# Mutating a minibinder against the minor tail protein

The target is the minor tail protein, or possibly one domain of it: MTAPTPTPDSQWAVQWEAFAPEDSSVMPERPVLPEAPRSGTDEDTPENWAAYQEAYGIYVEAMASYESLLAVLLADDANWRTITNGFPDEALARQMVGIIRSANAGNPQTRDFRLVWSAPIVWHIADE

The starting binder is: MEYYKEFKDILGEADDDILDQYEEFEEFLEKSPDGDDEDNEIIFRQFENSLRDMIEKYERENRR

Backbone model:
């Protein structure tokens, strides 16, 4: 028995896994990146750079804690959801899987981008 | 979507590699047909997270 192959009636989609915990309250809050003084402007003072450096140090420590908590959540397969995004034809779906895979390169909250196809849904009248 | 607009404004001053990633994601969104509301929310959240990561990477690499 051979693997099924697409037909002219096949529907095409891009499919992937997205990190989406069912209970969003478990998500840690992402620390806010402090704004650096703009060089060559009124903001570019030793005092403002000192304040920025202090805020940045706090941000770095907060980010380390955030990343540790997020890593625990990312490791739990229960927090992943399959996304299927359909396209009008095979050529467009094939183009778009490459696009979205590239756009999310290095994004740890996405994985397993793939091109998929299915037969269309056909409704049959049932016996009553 | 307000973060999306704000990120685009910032990108007018950003590195070409970051702009290329943003444009690829924008092309996917533009060509993607309307889907399930729940799936759309996840897709937009993914995009927001990716934009935020790109902004923070840019700031870290250009930190004095």
């Amino acid at each position: 028995m051979t693997a099924p192959t697409p037909t002219p009636d096949s529907q095409w989609a891009v499919q992937w896994e997205a990190f989406a915990p069912e209970d969003s309250s478990v998500m840690p809050e992402r620390p806010v990146l402090p704004e650096a003084p703009r060089s060559g402007t009124d903001e570019d003072t030793p005092e403002n750079w000192a304040a920025y450096q202090e805020a940045y140090g706090i941000y770095v420590e907060a980010m380390a804690s955030y990343e540790s908590l997020l890593a625990v959540l990312l490791a739990d397969d229960a927090n992943w959801r399959t996304i299927t995004n359909g396209f009008p034809d095979e050529a467009l779906a094939r183009q778009m899987v490459g696009i979205i895979r590239s756009a999310n390169a290095g994004n740890p909250q996405t994985r397993d981008f793939r091109l998929v196809w299915s037969a269309p849904i056909v409704w049959h009248i049932a016996d009553e | 979507m307000e973060y999306y607009k704000e990120f685009k404004d910032i990108l007018g001053e950003a590195d070409d590699d970051i702009l290329d990633q943003y444009e690829e994601f924008e092309e996917f969104l533009e060509k993607s047909p309307d889907g399930d509301d729940e799936d759309n929310e996840i897709i937009f959240r993914q995009f927001e997270n990716s934009l935020r990561d790109m902004i923070e990477k840019y700031e870290r690499e250009n930190r004095r």

Nothing here comes from a binding experiment: every structure and every effect is a prediction.

## The binder's helices and connecting loop

The first step changes the binder's E to V at position 27 in helix 2, P to R at position 33 in the following loop, and N to F at position 49 in helix 3. The starting design has no reliable placement on the target, so these residues have no assignable contacts. Predicted binding is essentially unchanged, the placement stays uncertain, and the start remains the incumbent.

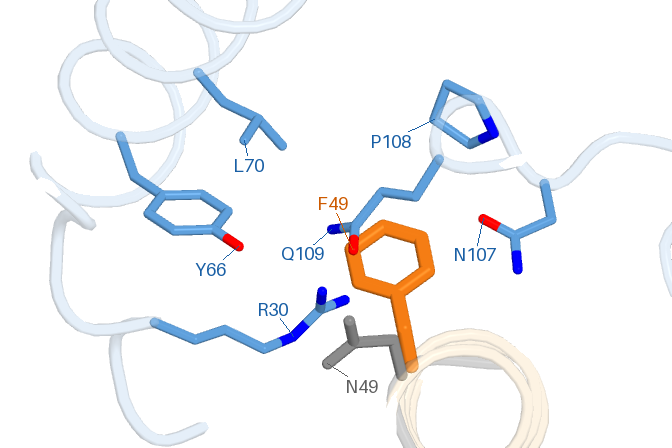
N to F at position 49 with target R30, N107 and Q109, showing the old side chain in gray, the new in orange and target residues in blue. These views use one predicted model apiece and draw its polar contacts as dashes; a bond that most other predictions lack is treated as absent in the text.

Next come F to Q at position 28 in helix 2, and D to H at position 39 and E to M at position 56 in helix 3, again without known partners. The set is predicted to impair binding and is dropped. With neither version docked convincingly, contacts cannot say why.

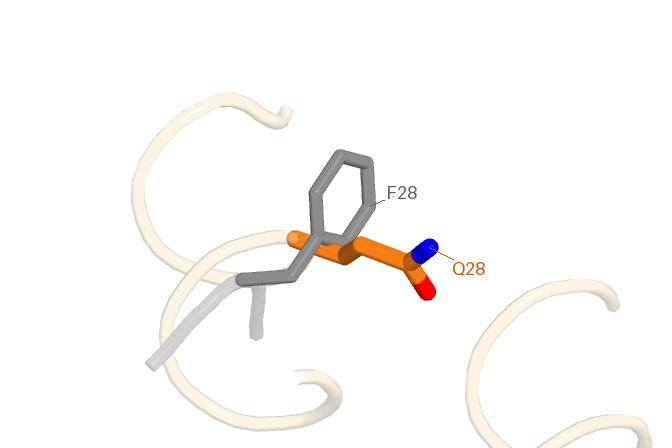
F to Q at position 28, with the old binder overlaid on the new pose and no target residue near enough to draw.

The third step takes F to Y at position 25 in helix 2, with I to R at position 42 and I to A at position 43 in helix 3. These mutations are predicted to impair binding and are discarded. Each reduces hydrophobic character, which may matter, but there is still no dependable pose.

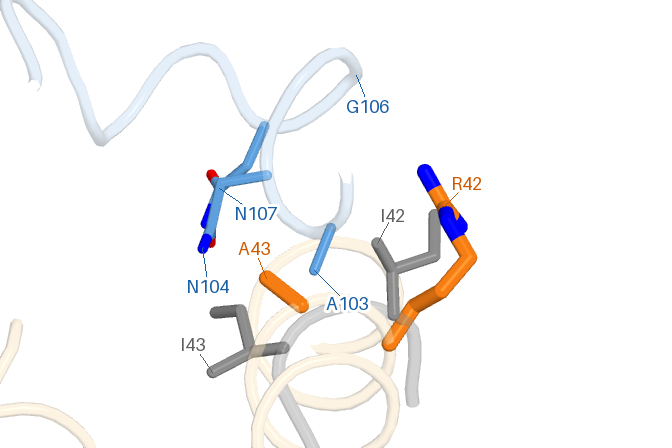
I to R at position 42 and I to A at position 43, old binder overlaid on the new pose, with target A103, N104 and N107.

Two polar loop residues then become leucine: S to L at position 32 and R to L at position 64. The pair is predicted to impair binding, with no trustworthy interface to explain it, so the start stands.

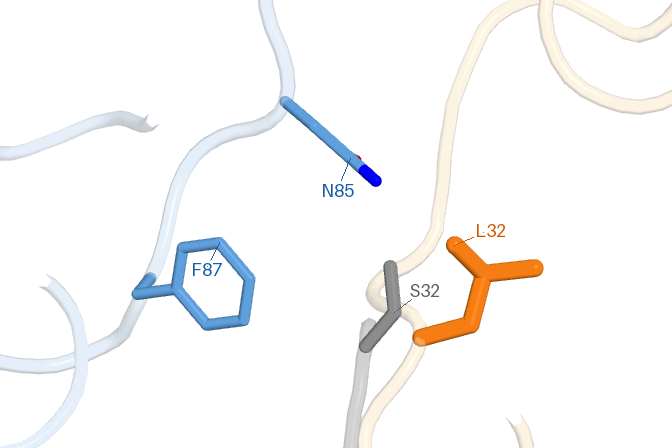
S to L at position 32, with target N85 and F87.

The next step combines F to I at position 25, Q to K at position 46 in helix 3, and R to G at position 64. This too is predicted to impair binding and is set aside. The docking remains unresolved, and no single mutation can be blamed.

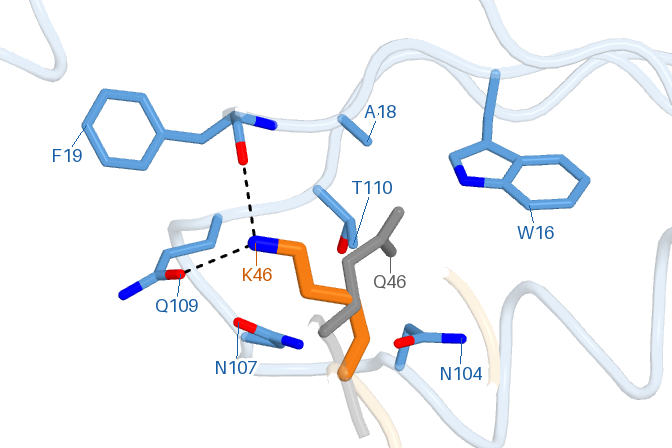
Q to K at position 46, with target W16, F19 and Q109.

D to N at position 36 removes a charge from the connecting loop, while Q to M at position 46 replaces an amide with a thioether. Predicted binding stays about level and the pose stays undefined. Neither mutation is kept.

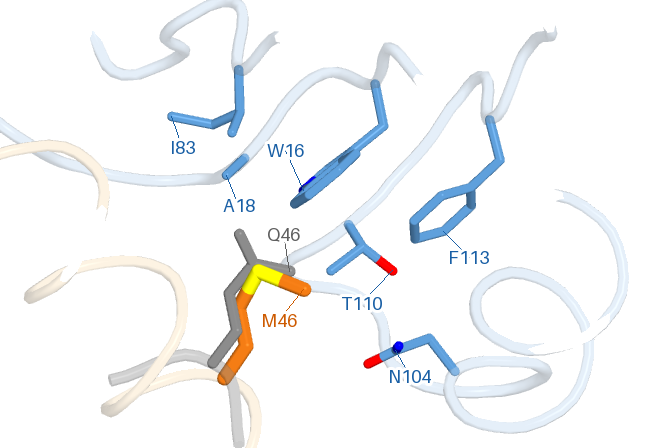
Q to M at position 46, with target W16, A18 and T110.

Y to N at position 4 in helix 1 comes with D to Y at position 34 in the loop, both still without identifiable partners. The pair is predicted to improve binding and becomes the incumbent, now with a credible pose. Binder Y34 lies against target G86, F87 and P88, while binder N4 makes no lasting contact. An aromatic ring plausibly suits that nonpolar patch better than a carboxylate, although the mutations are not tested separately.

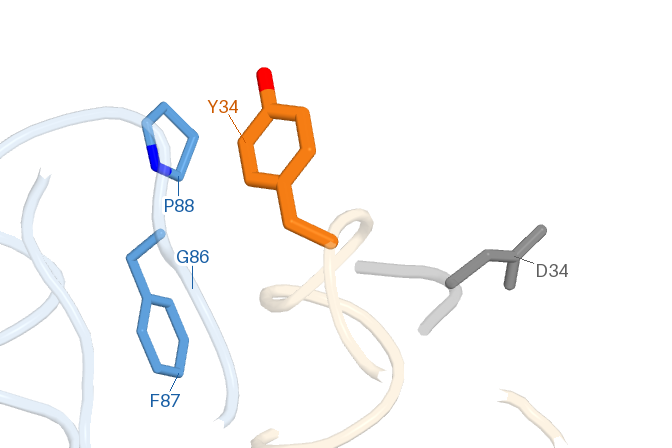
D to Y at position 34, old binder overlaid on the new pose, with target G86, F87 and P88.

## The contact faces of helices 2 and 3

Q to M at position 46 now returns on its own. In the incumbent, this glutamine hydrogen-bonds to the backbone of target F19 and rests against target Q109. The mutation is predicted to impair binding severely and is rejected, as the defined pose disappears. Methionine is similar in size but cannot replace the amide's hydrogen bonding, the likely problem. Its earlier appearance, in an undocked design, may simply have had no settled interface to disturb.

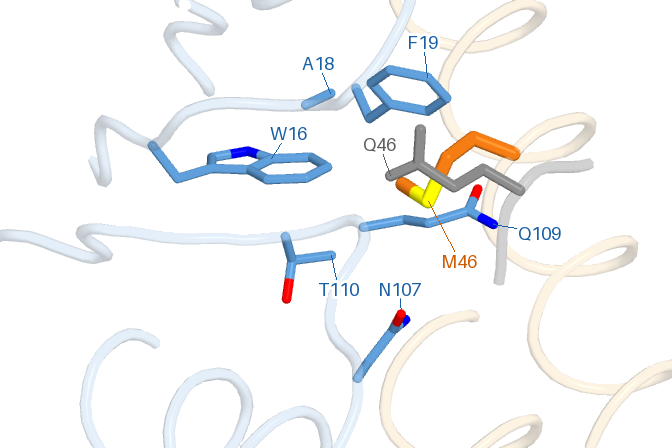
Q to M at position 46, with target F19 and Q109.

The following step pairs Q to M at position 46 with F to T at position 47, whose ring lies on target A103 and N104. Again the mutations are predicted to impair binding greatly, leaving no reliable pose, and are dropped. Since the methionine is so damaging alone, this says little about threonine.

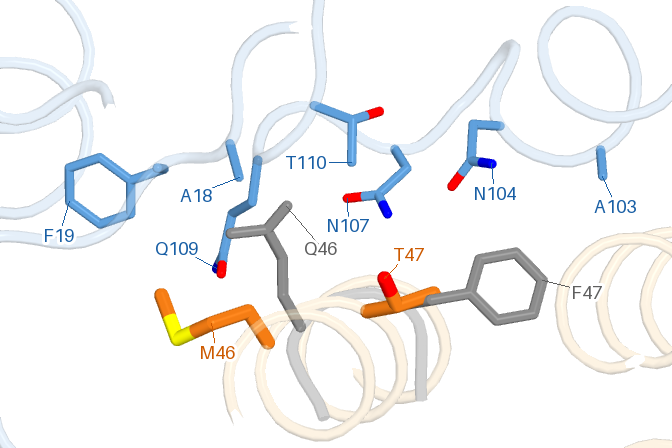
Q to M at position 46 and F to T at position 47, with target F19, A103, N104 and Q109.

F to M at position 28 comes with E to K at position 56. Binder F28 sits among target V14, W16, N85, F87, M96 and I100, a largely hydrophobic pocket. Binder E56 forms a salt bridge with target R30 and touches target L33. The combination is predicted to impair binding sharply, and the incumbent stays. The variant has no settled placement; losing the ring or putting a positive charge beside the arginine could each account for that.

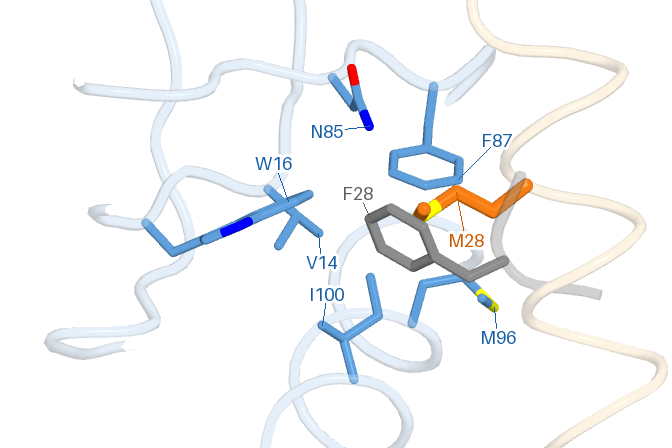
F to M at position 28, with target V14, W16, F87, M96 and I100.

Two side chains shrink next: F to L at position 25, which contacts target I100, and S to A at position 50, which contacts target N107. Together they are predicted to impair binding heavily and are not retained. The pose becomes uncertain, perhaps through reduced nonpolar contact, the missing hydroxyl, or both.

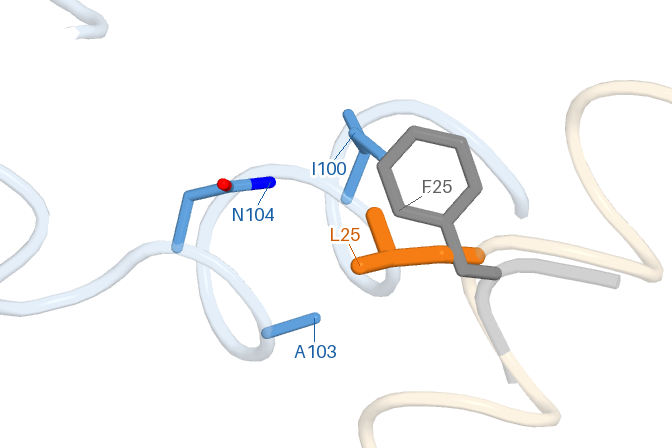
F to L at position 25, with target I100, A103 and N104.

Then come K to S at position 31, I to A at position 42 and Q to L at position 46. Binder K31 lies along target L92 and M96, binder I42 only grazes target A20 and R81, and binder Q46 has its bond to target F19. This step is predicted to impair binding markedly, loses the pose and is discarded. Leucine, like methionine, lacks the amide, though the two shortened side chains may contribute.

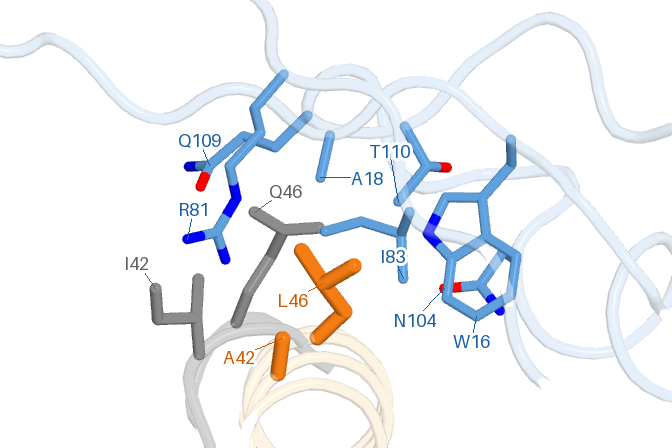
Q to L at position 46 and I to A at position 42, with target A18, R81 and Q109.

F to L at position 47 stands alone, altering the residue that covers target A103 and N104. It is predicted to impair binding severely, so phenylalanine stays. No dependable pose survives. Hydrophobicity alone seems insufficient here, and this stretch of target helix probably needs the ring's broad, flat surface.

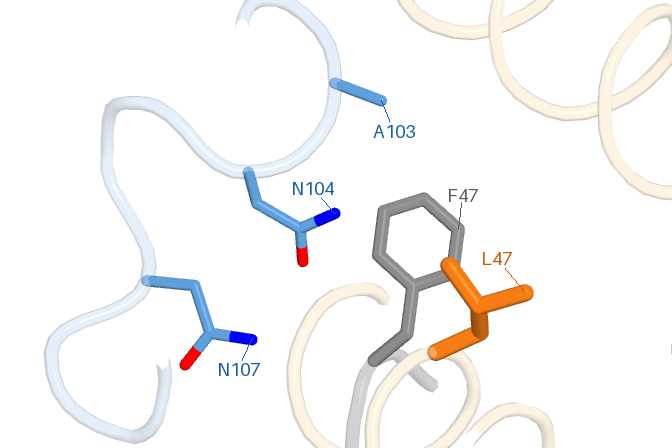
F to L at position 47, with target A103, N104 and N107.

## The chain ends and the surface around target N107

R to G at position 64 removes the binder's C-terminal side chain, which has no persistent target contact. Predicted binding hardly moves, and the incumbent is retained. Glycine makes no steady contact either, as expected of a free chain end.

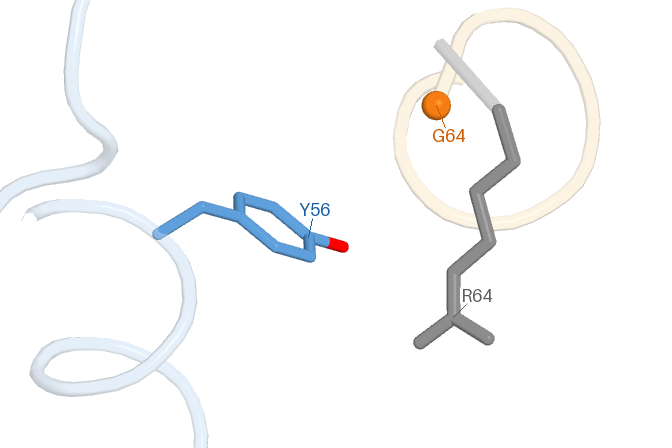
R to G at position 64, with target Y56.

The next step brings E to L at position 2, K to S at position 5 and D to I at position 53. The first two residues have no steady target partners, whereas binder D53 in helix 3 forms a salt bridge with target R30. The trio is predicted to improve binding greatly and becomes the incumbent.

Binder I53 now rests on target N107, while L2 and S5 remain unengaged. The interface also shifts: binder F25 gains target A103, binder K31 gains target F87, and binder I42 settles on target A20. Binder N40 and Q46 lose their hydrogen bonds to target N85 and F19, respectively, and binder F47 leaves target A103, so those particular contacts appear dispensable. Isoleucine may seat the helix better while binder E56 still pairs with the arginine, but the N-terminal mutations could also help indirectly.

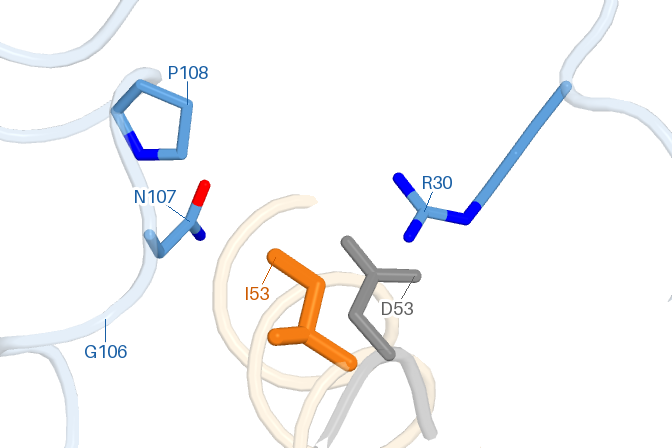
D to I at position 53, with target R30, G106, N107 and P108.

Y to T at position 34 is tried with N to G at position 49. Binder Y34 by now only brushes target T84, and binder N49 hydrogen-bonds to target N107. Predicted binding is about the same, and neither mutation is adopted. T34 has no stable contact and G49 scarcely reaches the target asparagine, suggesting that neither old side chain is essential in this pose.

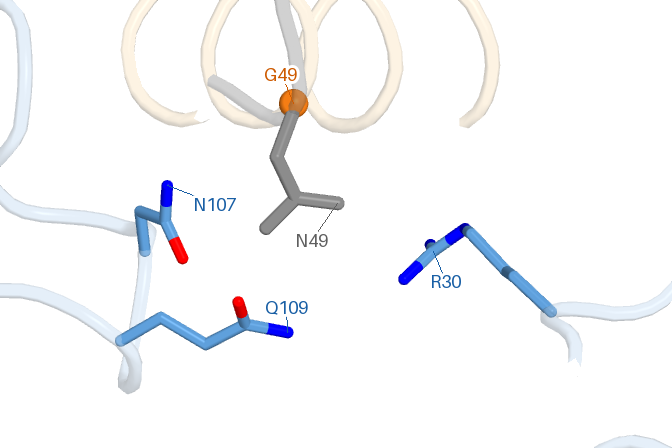
N to G at position 49, with target R30, N107 and Q109.

## The pocket around target W16 and F87

F to M at position 28 returns, this time with S to A at position 50. The phenylalanine still occupies its pocket, and the serine now hydrogen-bonds to target N104 and N107. The pair is predicted to impair binding strongly and is rejected. Binder M28 contacts target L92 instead of the pocket, and A50 touches target N107 without hydrogen bonding. Binder Q21 and F25 also lose target A103, and binder E27 loses target M96. Helix 2 appears to slip, though either mutation could be responsible.

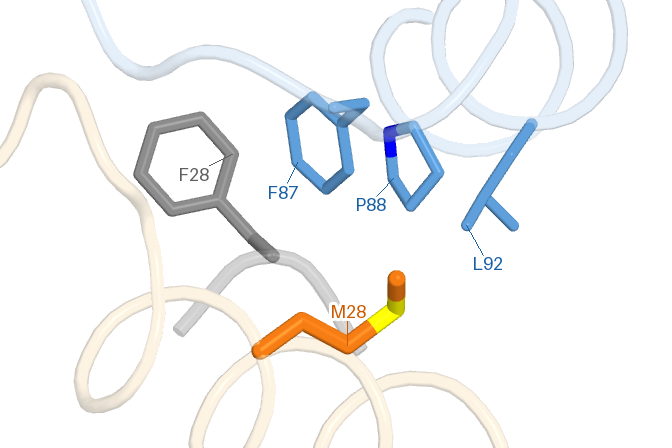
F to M at position 28, old binder overlaid on the new pose, with target F87, P88 and L92.

F to L at position 28 puts a branched side chain in the ring's place, alongside E to Q at position 56. The glutamate pairs with target R30, touches target L33 and hydrogen-bonds to target Y59. These mutations are predicted to impair binding drastically, and the incumbent holds. The variant cannot be placed reliably. Leucine may underfill the pocket and glutamine cannot form the salt bridge, but their effects are inseparable here.

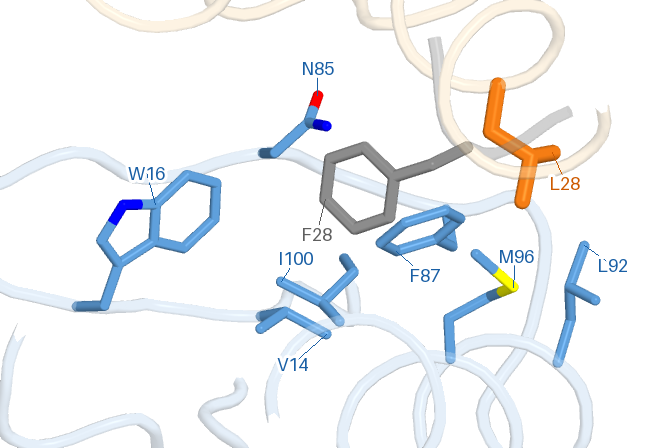
F to L at position 28, with target V14, W16, F87, M96 and I100.

## The loop beside target G86

P to A at position 33 changes a binder residue that only skims target G86, F87 and P88. This single mutation is predicted to improve binding and is kept. Binder A33 packs against target F87 and P88, and both it and binder Y34 now make main-chain hydrogen bonds with target G86. Binder I42 loses target R81, and binder E56 its bond to target Y59. Removing proline frees a backbone NH and relaxes the loop, probably letting it pair with the end of the target strand. Arginine here brought no gain earlier, but it came with other mutations in an undocked design.

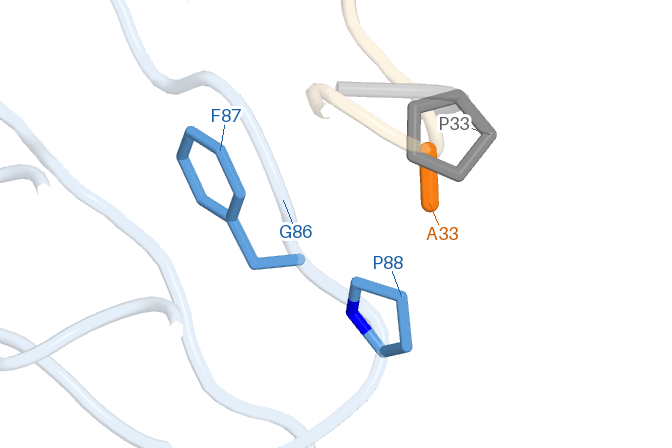
P to A at position 33, with target G86, F87 and P88.

## What the target asks of a binder

This incumbent is the best design overall, with a confidently modelled interface and far better predicted binding than the start. It carries L2, N4, S5, A33, Y34 and I53: MLYNSEFKDILGEADDDILDQYEEFEEFLEKSAYGDDEDNEIIFRQFENSLRIMIEKYERENRR

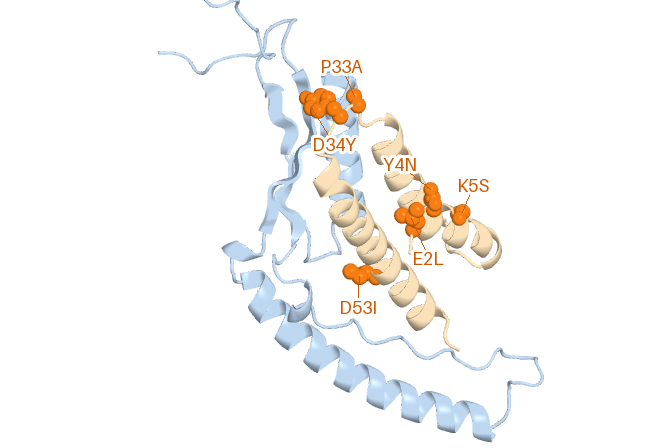
The final complex, with the target pale blue, the binder pale orange and side chains differing from the start as orange spheres.

The predictions favor an aromatic core. Binder F28 fills the pocket lined by target V14, W16, F87, M96 and I100, while binder F25 and F47 cover the target helix around I100 and N104. Only F47 is tested in isolation, but every variant replacing F25 or F28 also fares worse in the predictions.

Beside that core, they favor polar side chains. Binder Q46 hydrogen-bonds to target W16 and the backbone of target Q109, and binder S50 to target N104 and N107. Acidic residues meet the target's arginines: binder E56 pairs with R30, and binder D36 and D39 with R81. The evidence is strongest for Q46, since the others change only in combination.

The predictions also favor a small residue such as alanine at binder position 33, where the loop's backbone can reach target G86, and, less certainly, isoleucine over aspartate at position 53. The side chains at binder positions 34, 49 and 64 look tolerant once the pose is established. The things to avoid are proline at 33, nonpolar replacements for Q46, smaller aliphatic substitutes for the core phenylalanines and, probably, loss of the hydroxyl at 50 or the negative charge at 56.